# Antibody Fv design against the Caudoviricetes head-to-tail stopper

The target is the head-to-tail stopper from Caudoviricetes.

Target sequence: MKQPTMYQHVKLDPAAAAEVGKANLAAEVWTVEFIRPTKQDVVLVNTADAREGKGHMRRLERVPFSALIPAE

Starting Fv, numbered sequentially along each chain: VH: EVQLVESGGGLIQPGGSLRLSCAASGLDLRDYHMSWVRQAPGKGLEWVSVLKLAGYTYYAGSVKGRFTISRDNSKNTLYLQMNSLRAEDTAVYYCARQAQDDNIGVWGQGTTVTVSS VL: DIQMTQSPSSLSASVGDRVTITCRASQSDDNILNWYQQKPGKAPKLLIYADISLQSGVPSRFSGSGSGTDFTLTISSLQPEDFATYYCQQIDPRNKSTFGPGTKVDIK

However plausible, the structures and binding effects described here are predictions, not measurements.

## Light-chain loops

The first variant makes light-chain swaps D51G and R94P in the starting design, the initial reference. Asp51 grazes target Thr38, and Arg94 lies near the like-charged target Arg59. What the swaps do to predicted binding is leave it about as is, so the reference stands. Neither new residue holds a steady contact, and removing the charge repulsion brings no net gain in this pairing.

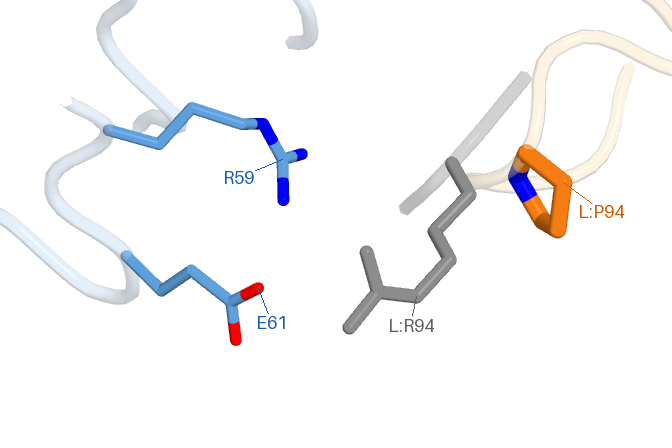
Light-chain R94P, with the old side chain gray, the new one orange, and target Arg59 and Glu61 blue. These views use one predicted model apiece and draw its polar contacts as dashes; a bond that most other predictions lack is treated as absent in the text.

Light-chain N31S and P93I replace an asparagine that brushes target Phe34 and a proline that rests against it. With both in place, the target is predicted to be engaged better, and this variant becomes the reference. Ile93 packs against target Val43 and keeps the backbone hydrogen bond to target Arg59, while Ser31 makes only glancing contact. The new hydrophobic packing may outweigh hydrogen bonds lost elsewhere, though neither swap is tested alone.

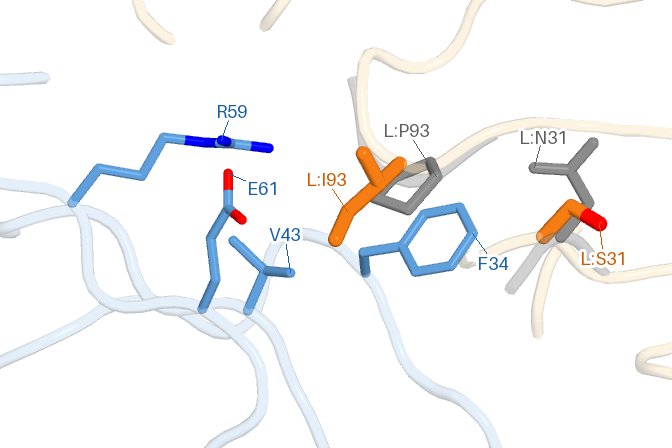
Light-chain P93I and N31S with target Phe34, Val43, Arg59 and Glu61.

## CDR-H2 and the strand around target Glu33

Heavy-chain A54H comes with light-chain N95R. Ala54 nestles against target Ala50 and Met57, and Asn95 skims target Glu33 and Phe34. The predicted consequence is greatly weakened binding, and both swaps are dropped. The complex cannot be modelled reliably, so crowding by the larger side chains is only a guess.

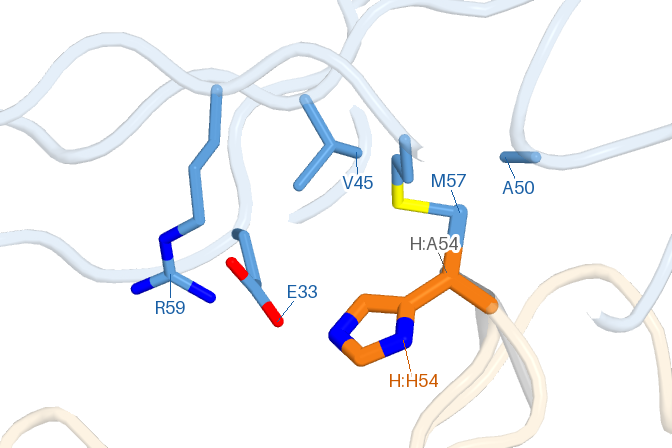
Heavy-chain A54H with target Glu33, Ala50 and Met57.

Heavy-chain L53F alone changes a leucine lying against target Tyr7 and Thr31. Modelled target engagement improves, making this the new reference. Phe53 keeps those contacts and also reaches target Glu33 and Val45. Its broad ring probably covers these strands more fully, enough to offset the loss of heavy-chain salt bridges to target Arg51.

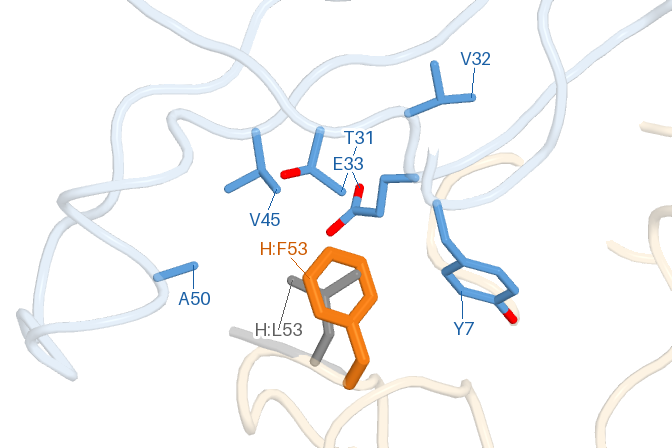
Heavy-chain L53F with target Tyr7, Thr31, Glu33 and Val45.

Heavy-chain Y32H joins light-chain I32T and R94N. Tyr32 contacts target Tyr7, Ile32 meets target Phe34 and Arg36, and Arg94 hardly reaches target Arg59. Predicted binding moves in neither direction, and the reference stays. His32 and Thr32 preserve the packing, suggesting that both sites accept more polar residues, and Asn94 hydrogen-bonds to target Arg59.

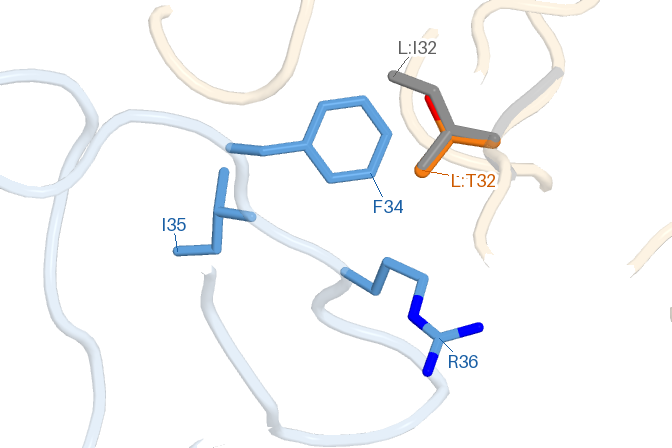
Light-chain I32T with target Phe34, Ile35 and Arg36.

Heavy-chain A54S and light-chain N95Y revisit the alanine against target Ala50 and Met57 and the asparagine beside target Glu33 and Phe34. What this pair does to computed binding is weaken it sharply, and it is discarded. Ser54 retains only target Met57, while Tyr95 packs against target Met6 and Phe34 and hydrogen-bonds to the Glu33 backbone. These mixed changes do not explain so large a drop.

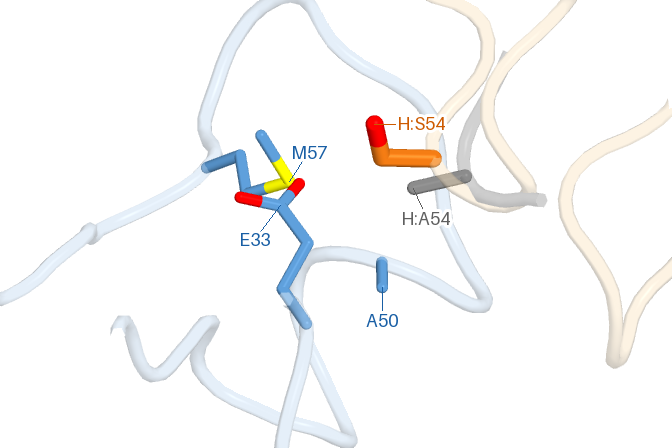
Heavy-chain A54S with target Glu33, Ala50 and Met57.

## Surfaces around target Arg36 and Tyr7

Light-chain D30W replaces the CDR-L1 aspartate that forms salt bridges with target Arg36 and Arg62. With tryptophan in place, the target is predicted to be engaged far worse than by the reference, which is kept. No trustworthy binding arrangement emerges. A bulky, uncharged ring is probably a poor substitute for a small polar group beside these arginines.

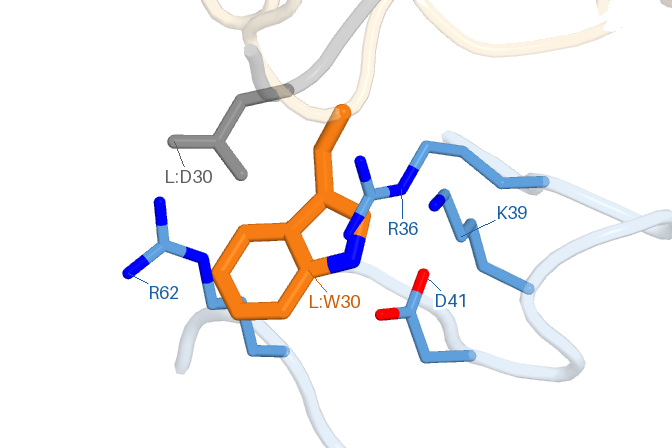
Light-chain D30W laid onto the earlier design's pose, with target Arg36, Lys39, Asp41 and Arg62.

Heavy-chain R97L accompanies light-chain I32M and N95S. Arg97 grazes target Tyr7, Ile32 lies against target Phe34 and Arg36, and Asn95 brushes target Glu33 and Phe34. The expected consequence is weaker binding, so none is retained. Leu97 has no lasting contact, Met32 loses target Arg36, and Ser95 only skims target Phe34. Thinner packing may be responsible, but no single swap can be blamed.

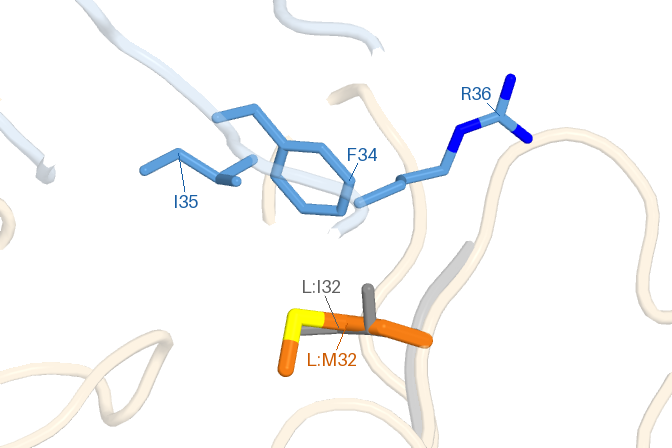
Light-chain I32M with target Phe34, Ile35 and Arg36.

Heavy-chain Y32F and F53S alter rings that both meet target Tyr7, with Phe53 also covering target Thr31, Glu33 and Val45. Modelled engagement is greatly reduced relative to the reference, and the variant is set aside. Both new residues still touch target Tyr7, but Ser53 gives up the rest of the patch, which is the likelier cause.

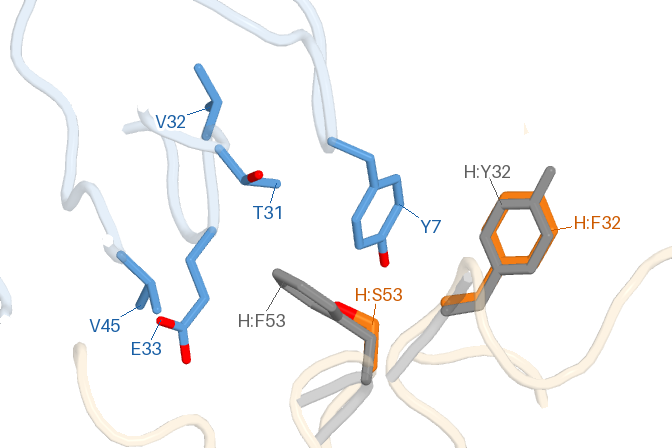
Heavy-chain F53S and Y32F with target Tyr7, Thr31, Glu33 and Val45.

Light-chain D30I and D51N remove the charge paired with target Arg36 and Arg62 and the carboxylate hydrogen-bonded to target Thr38. Predicted binding heads steeply downward, so the reference holds. Ile30 finds no stable partner, Asn51 only grazes target Thr38, and nearby packing against target Pro37 disappears. Losing both polar anchors plausibly unsettles the light chain.

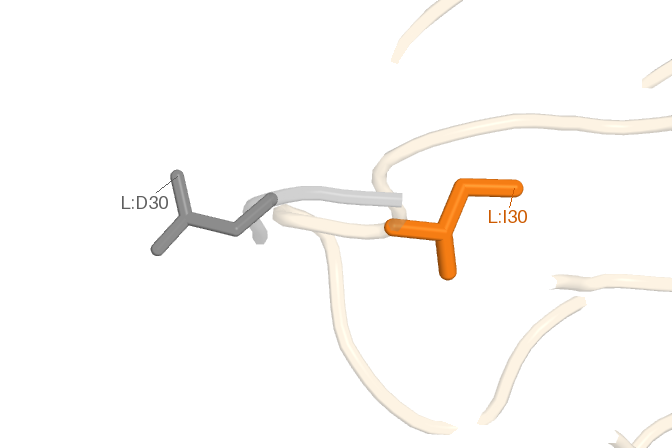
Light-chain D30I, with the old binder laid onto the new pose.

Heavy-chain F53I and light-chain S31I replace the ring spanning target Tyr7, Thr31, Glu33 and Val45 and a serine loosely touching target Phe34 and Arg36. What they do to expected binding is weaken it greatly, and neither is kept. Ile53 holds only target Tyr7, and Ile31 just brushes target Arg36. As with serine at heavy-chain 53, reduced coverage of the strands is a likely reason.

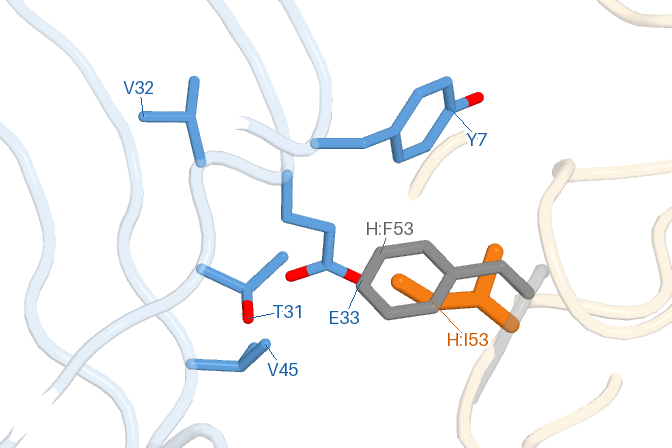
Heavy-chain F53I with target Tyr7, Thr31, Glu33 and Val45.

Heavy-chain Y56V is paired with light-chain I32E. Tyr56 skirts the target loop from Gly55 to Met57, and Ile32 contacts target Phe34 and Arg36. With these swaps, the target is predicted to be engaged about as well as by the reference, which remains. Val56 grazes target Met57 and Glu32 keeps the isoleucine's partners, again suggesting that light-chain 32 need not be hydrophobic.

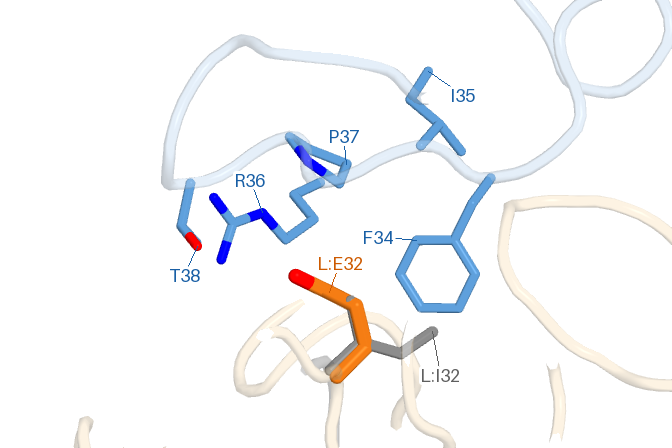
Light-chain I32E with target Phe34, Arg36 and Thr38.

## The CDR3 loops at target Met6 and Phe34

Heavy-chain Y32H returns, now with light-chain D51E and N95Y. Tyr32 rests on target Tyr7, Asp51 hydrogen-bonds to target Thr38, and Asn95 lightly touches target Glu33 and Phe34. The computed consequence is stronger binding, and all three enter the reference. His32 and Glu51 keep their partners, while Tyr95 packs against target Met6 and Phe34. In the heavy chain, Ile104 now meets target Met6, and Gln100 and Asp101 hydrogen-bond to the target backbone at Ile35 and Met6. A closer fit around Met6 may explain the gain, but N95Y also appears in the much poorer A54S pairing, so context seems to matter.

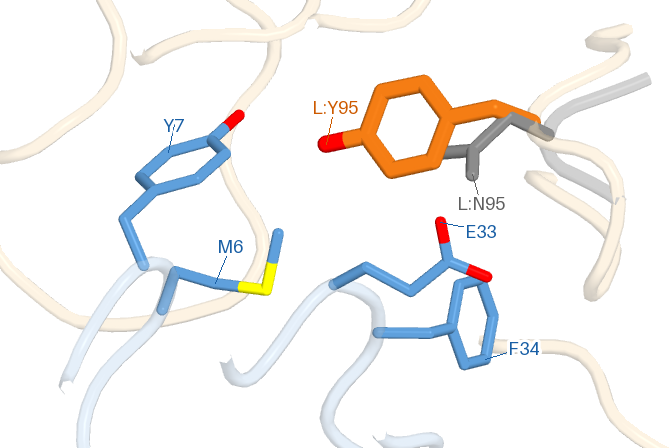
Light-chain N95Y with target Met6, Tyr7, Glu33 and Phe34.

Heavy-chain D101E is combined with light-chain D30E and I91L. Asp101 holds target Met6, Asp30 bridges target Arg36 and Arg62, and Ile91 skims target Phe34. The effect on modelled engagement is a reduction, leaving the reference unchanged. Leu91 packs against target Phe34, but Glu101 trades target Met6 for Gln3. Glu30 keeps only the Arg62 salt bridge and approaches the like-charged target Glu61. The longer acids may overshoot sites that suit aspartate.

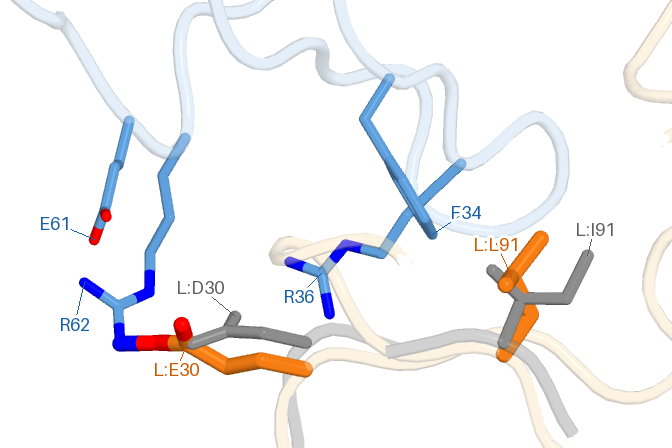
Light-chain D30E and I91L with target Phe34, Arg36, Glu61 and Arg62.

Heavy-chain Q98F and light-chain I32T change a glutamine with no persistent target contact and the isoleucine against target Phe34 and Arg36. The direction of predicted binding is upward, and this variant becomes the reference. Phe98 also lacks a steady contact, and Thr32 keeps the same partners, so the contacts do not explain the gain.

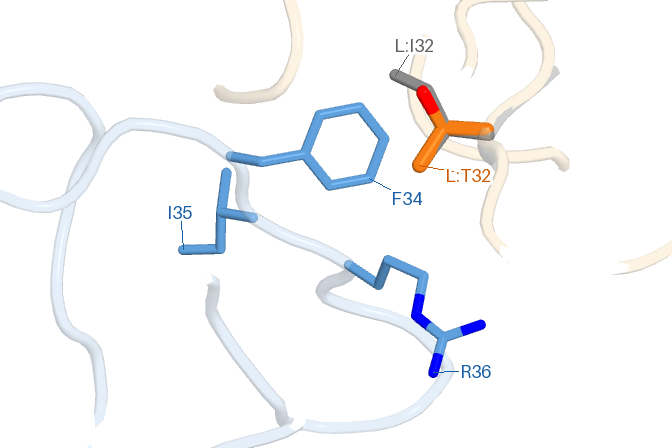
Light-chain I32T beside target Phe34, Ile35 and Arg36.

## The target loop at Met57 and Arg62

Heavy-chain A54S is now made alone, at the alanine touching target Ala50 and Met57. What it does to modelled binding is leave it about the same, and the reference keeps alanine. Ser54 maintains both contacts. Serine seems tolerable here, so the earlier drop with light-chain N95Y probably depends on that combination or its background.

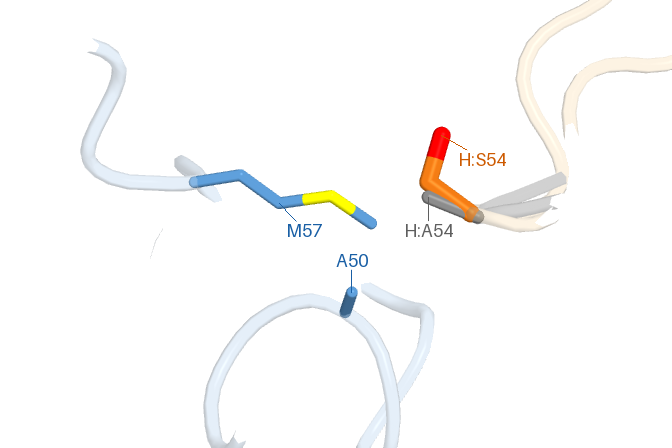
Heavy-chain A54S with target Ala50 and Met57.

Light-chain D30S and I52V replace the aspartate bridging target Arg36 and Arg62 and an isoleucine grazing target Thr38. With both in place, predicted engagement roughly matches the reference, and neither is adopted. Ser30 hydrogen-bonds to target Arg62, and Val52 stays marginal. A small polar residue can apparently stand in for the charge.

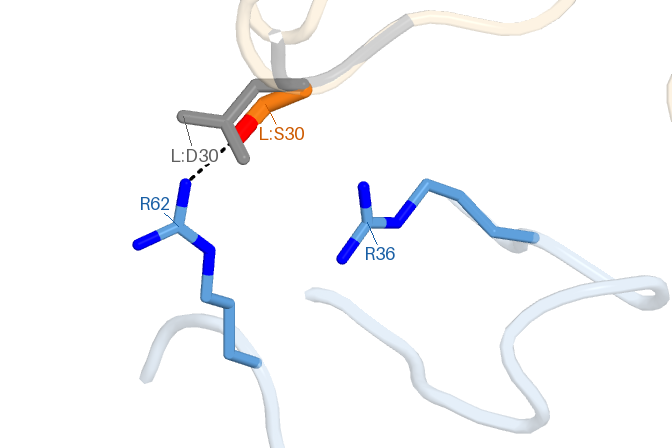
Light-chain D30S with target Arg36 and Arg62.

Heavy-chain R97K comes with light-chain D30S and Y95M. Arg97 brushes target Tyr7, Asp30 pairs with target Arg36 and Arg62, and Tyr95 lies against target Met6 and Phe34. The predicted consequence is weaker binding, and the reference stands. Lys97 has no steady contact and Ser30 again bonds to target Arg62, while Met95 and heavy-chain Ile104 both lose target Met6. Since the previous variant tolerates D30S, the lost Met6 packing is a likelier cause.

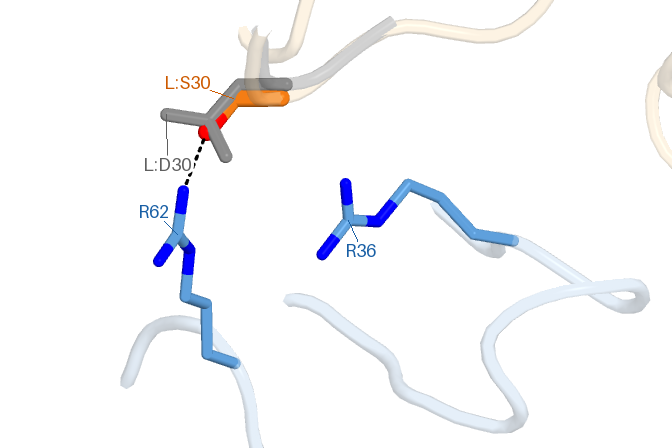
Light-chain D30S in this variant, with target Arg36 and Arg62.

## The whole interface

The best design carries heavy-chain Y32H, L53F and Q98F and light-chain N31S, I32T, D51E, P93I and N95Y. It is predicted to bind far better than the start.

Final sequence: VH: EVQLVESGGGLIQPGGSLRLSCAASGLDLRDHHMSWVRQAPGKGLEWVSVLKFAGYTYYAGSVKGRFTISRDNSKNTLYLQMNSLRAEDTAVYYCARFAQDDNIGVWGQGTTVTVSS VL: DIQMTQSPSSLSASVGDRVTITCRASQSDDSTLNWYQQKPGKAPKLLIYAEISLQSGVPSRFSGSGSGTDFTLTISSLQPEDFATYYCQQIDIRYKSTFGPGTKVDIK

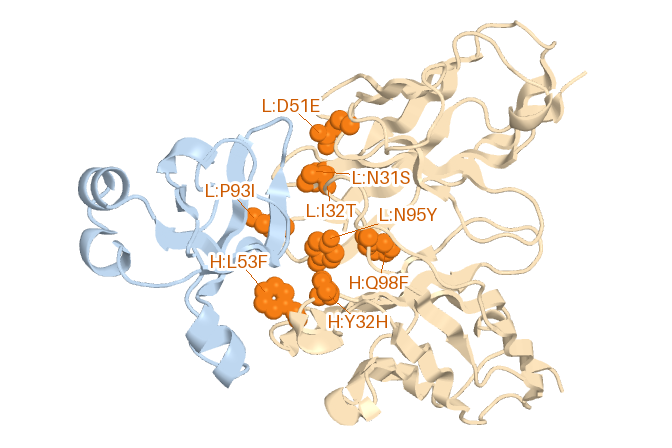
The final complex, with the target pale blue, the binder pale orange, and side chains that differ from the start as orange spheres.

The predictions favor phenylalanine at heavy-chain 53, covering target Tyr7, Thr31, Glu33 and Val45. This is the only gain traced to a single swap. They also favor surrounding target Met6 and Phe34 with light-chain Tyr95 and heavy-chain Gln100, Asp101 and Ile104, combining packing with hydrogen bonds to the target backbone. Hydrophobic light-chain Ile93 against target Val43 belongs to another favorable combination.

Among polar contacts, the predictions favor a short side chain, aspartate or serine, at light-chain 30 beside target Arg36 and Arg62. The best design also keeps an acid at light-chain 51 bonded to target Thr38, and heavy-chain Lys52 paired with target Glu33. Position 32 on either chain accepts polar residues, and heavy-chain 54 appears best kept small.

The predictions argue against tryptophan at light-chain 30. With less certainty, because the swaps come in groups, they disfavor isoleucine there, serine or isoleucine at heavy-chain 53, longer acids at light-chain 30 and heavy-chain 101, histidine at heavy-chain 54 together with arginine at light-chain 95, and changes that uncover target Met6.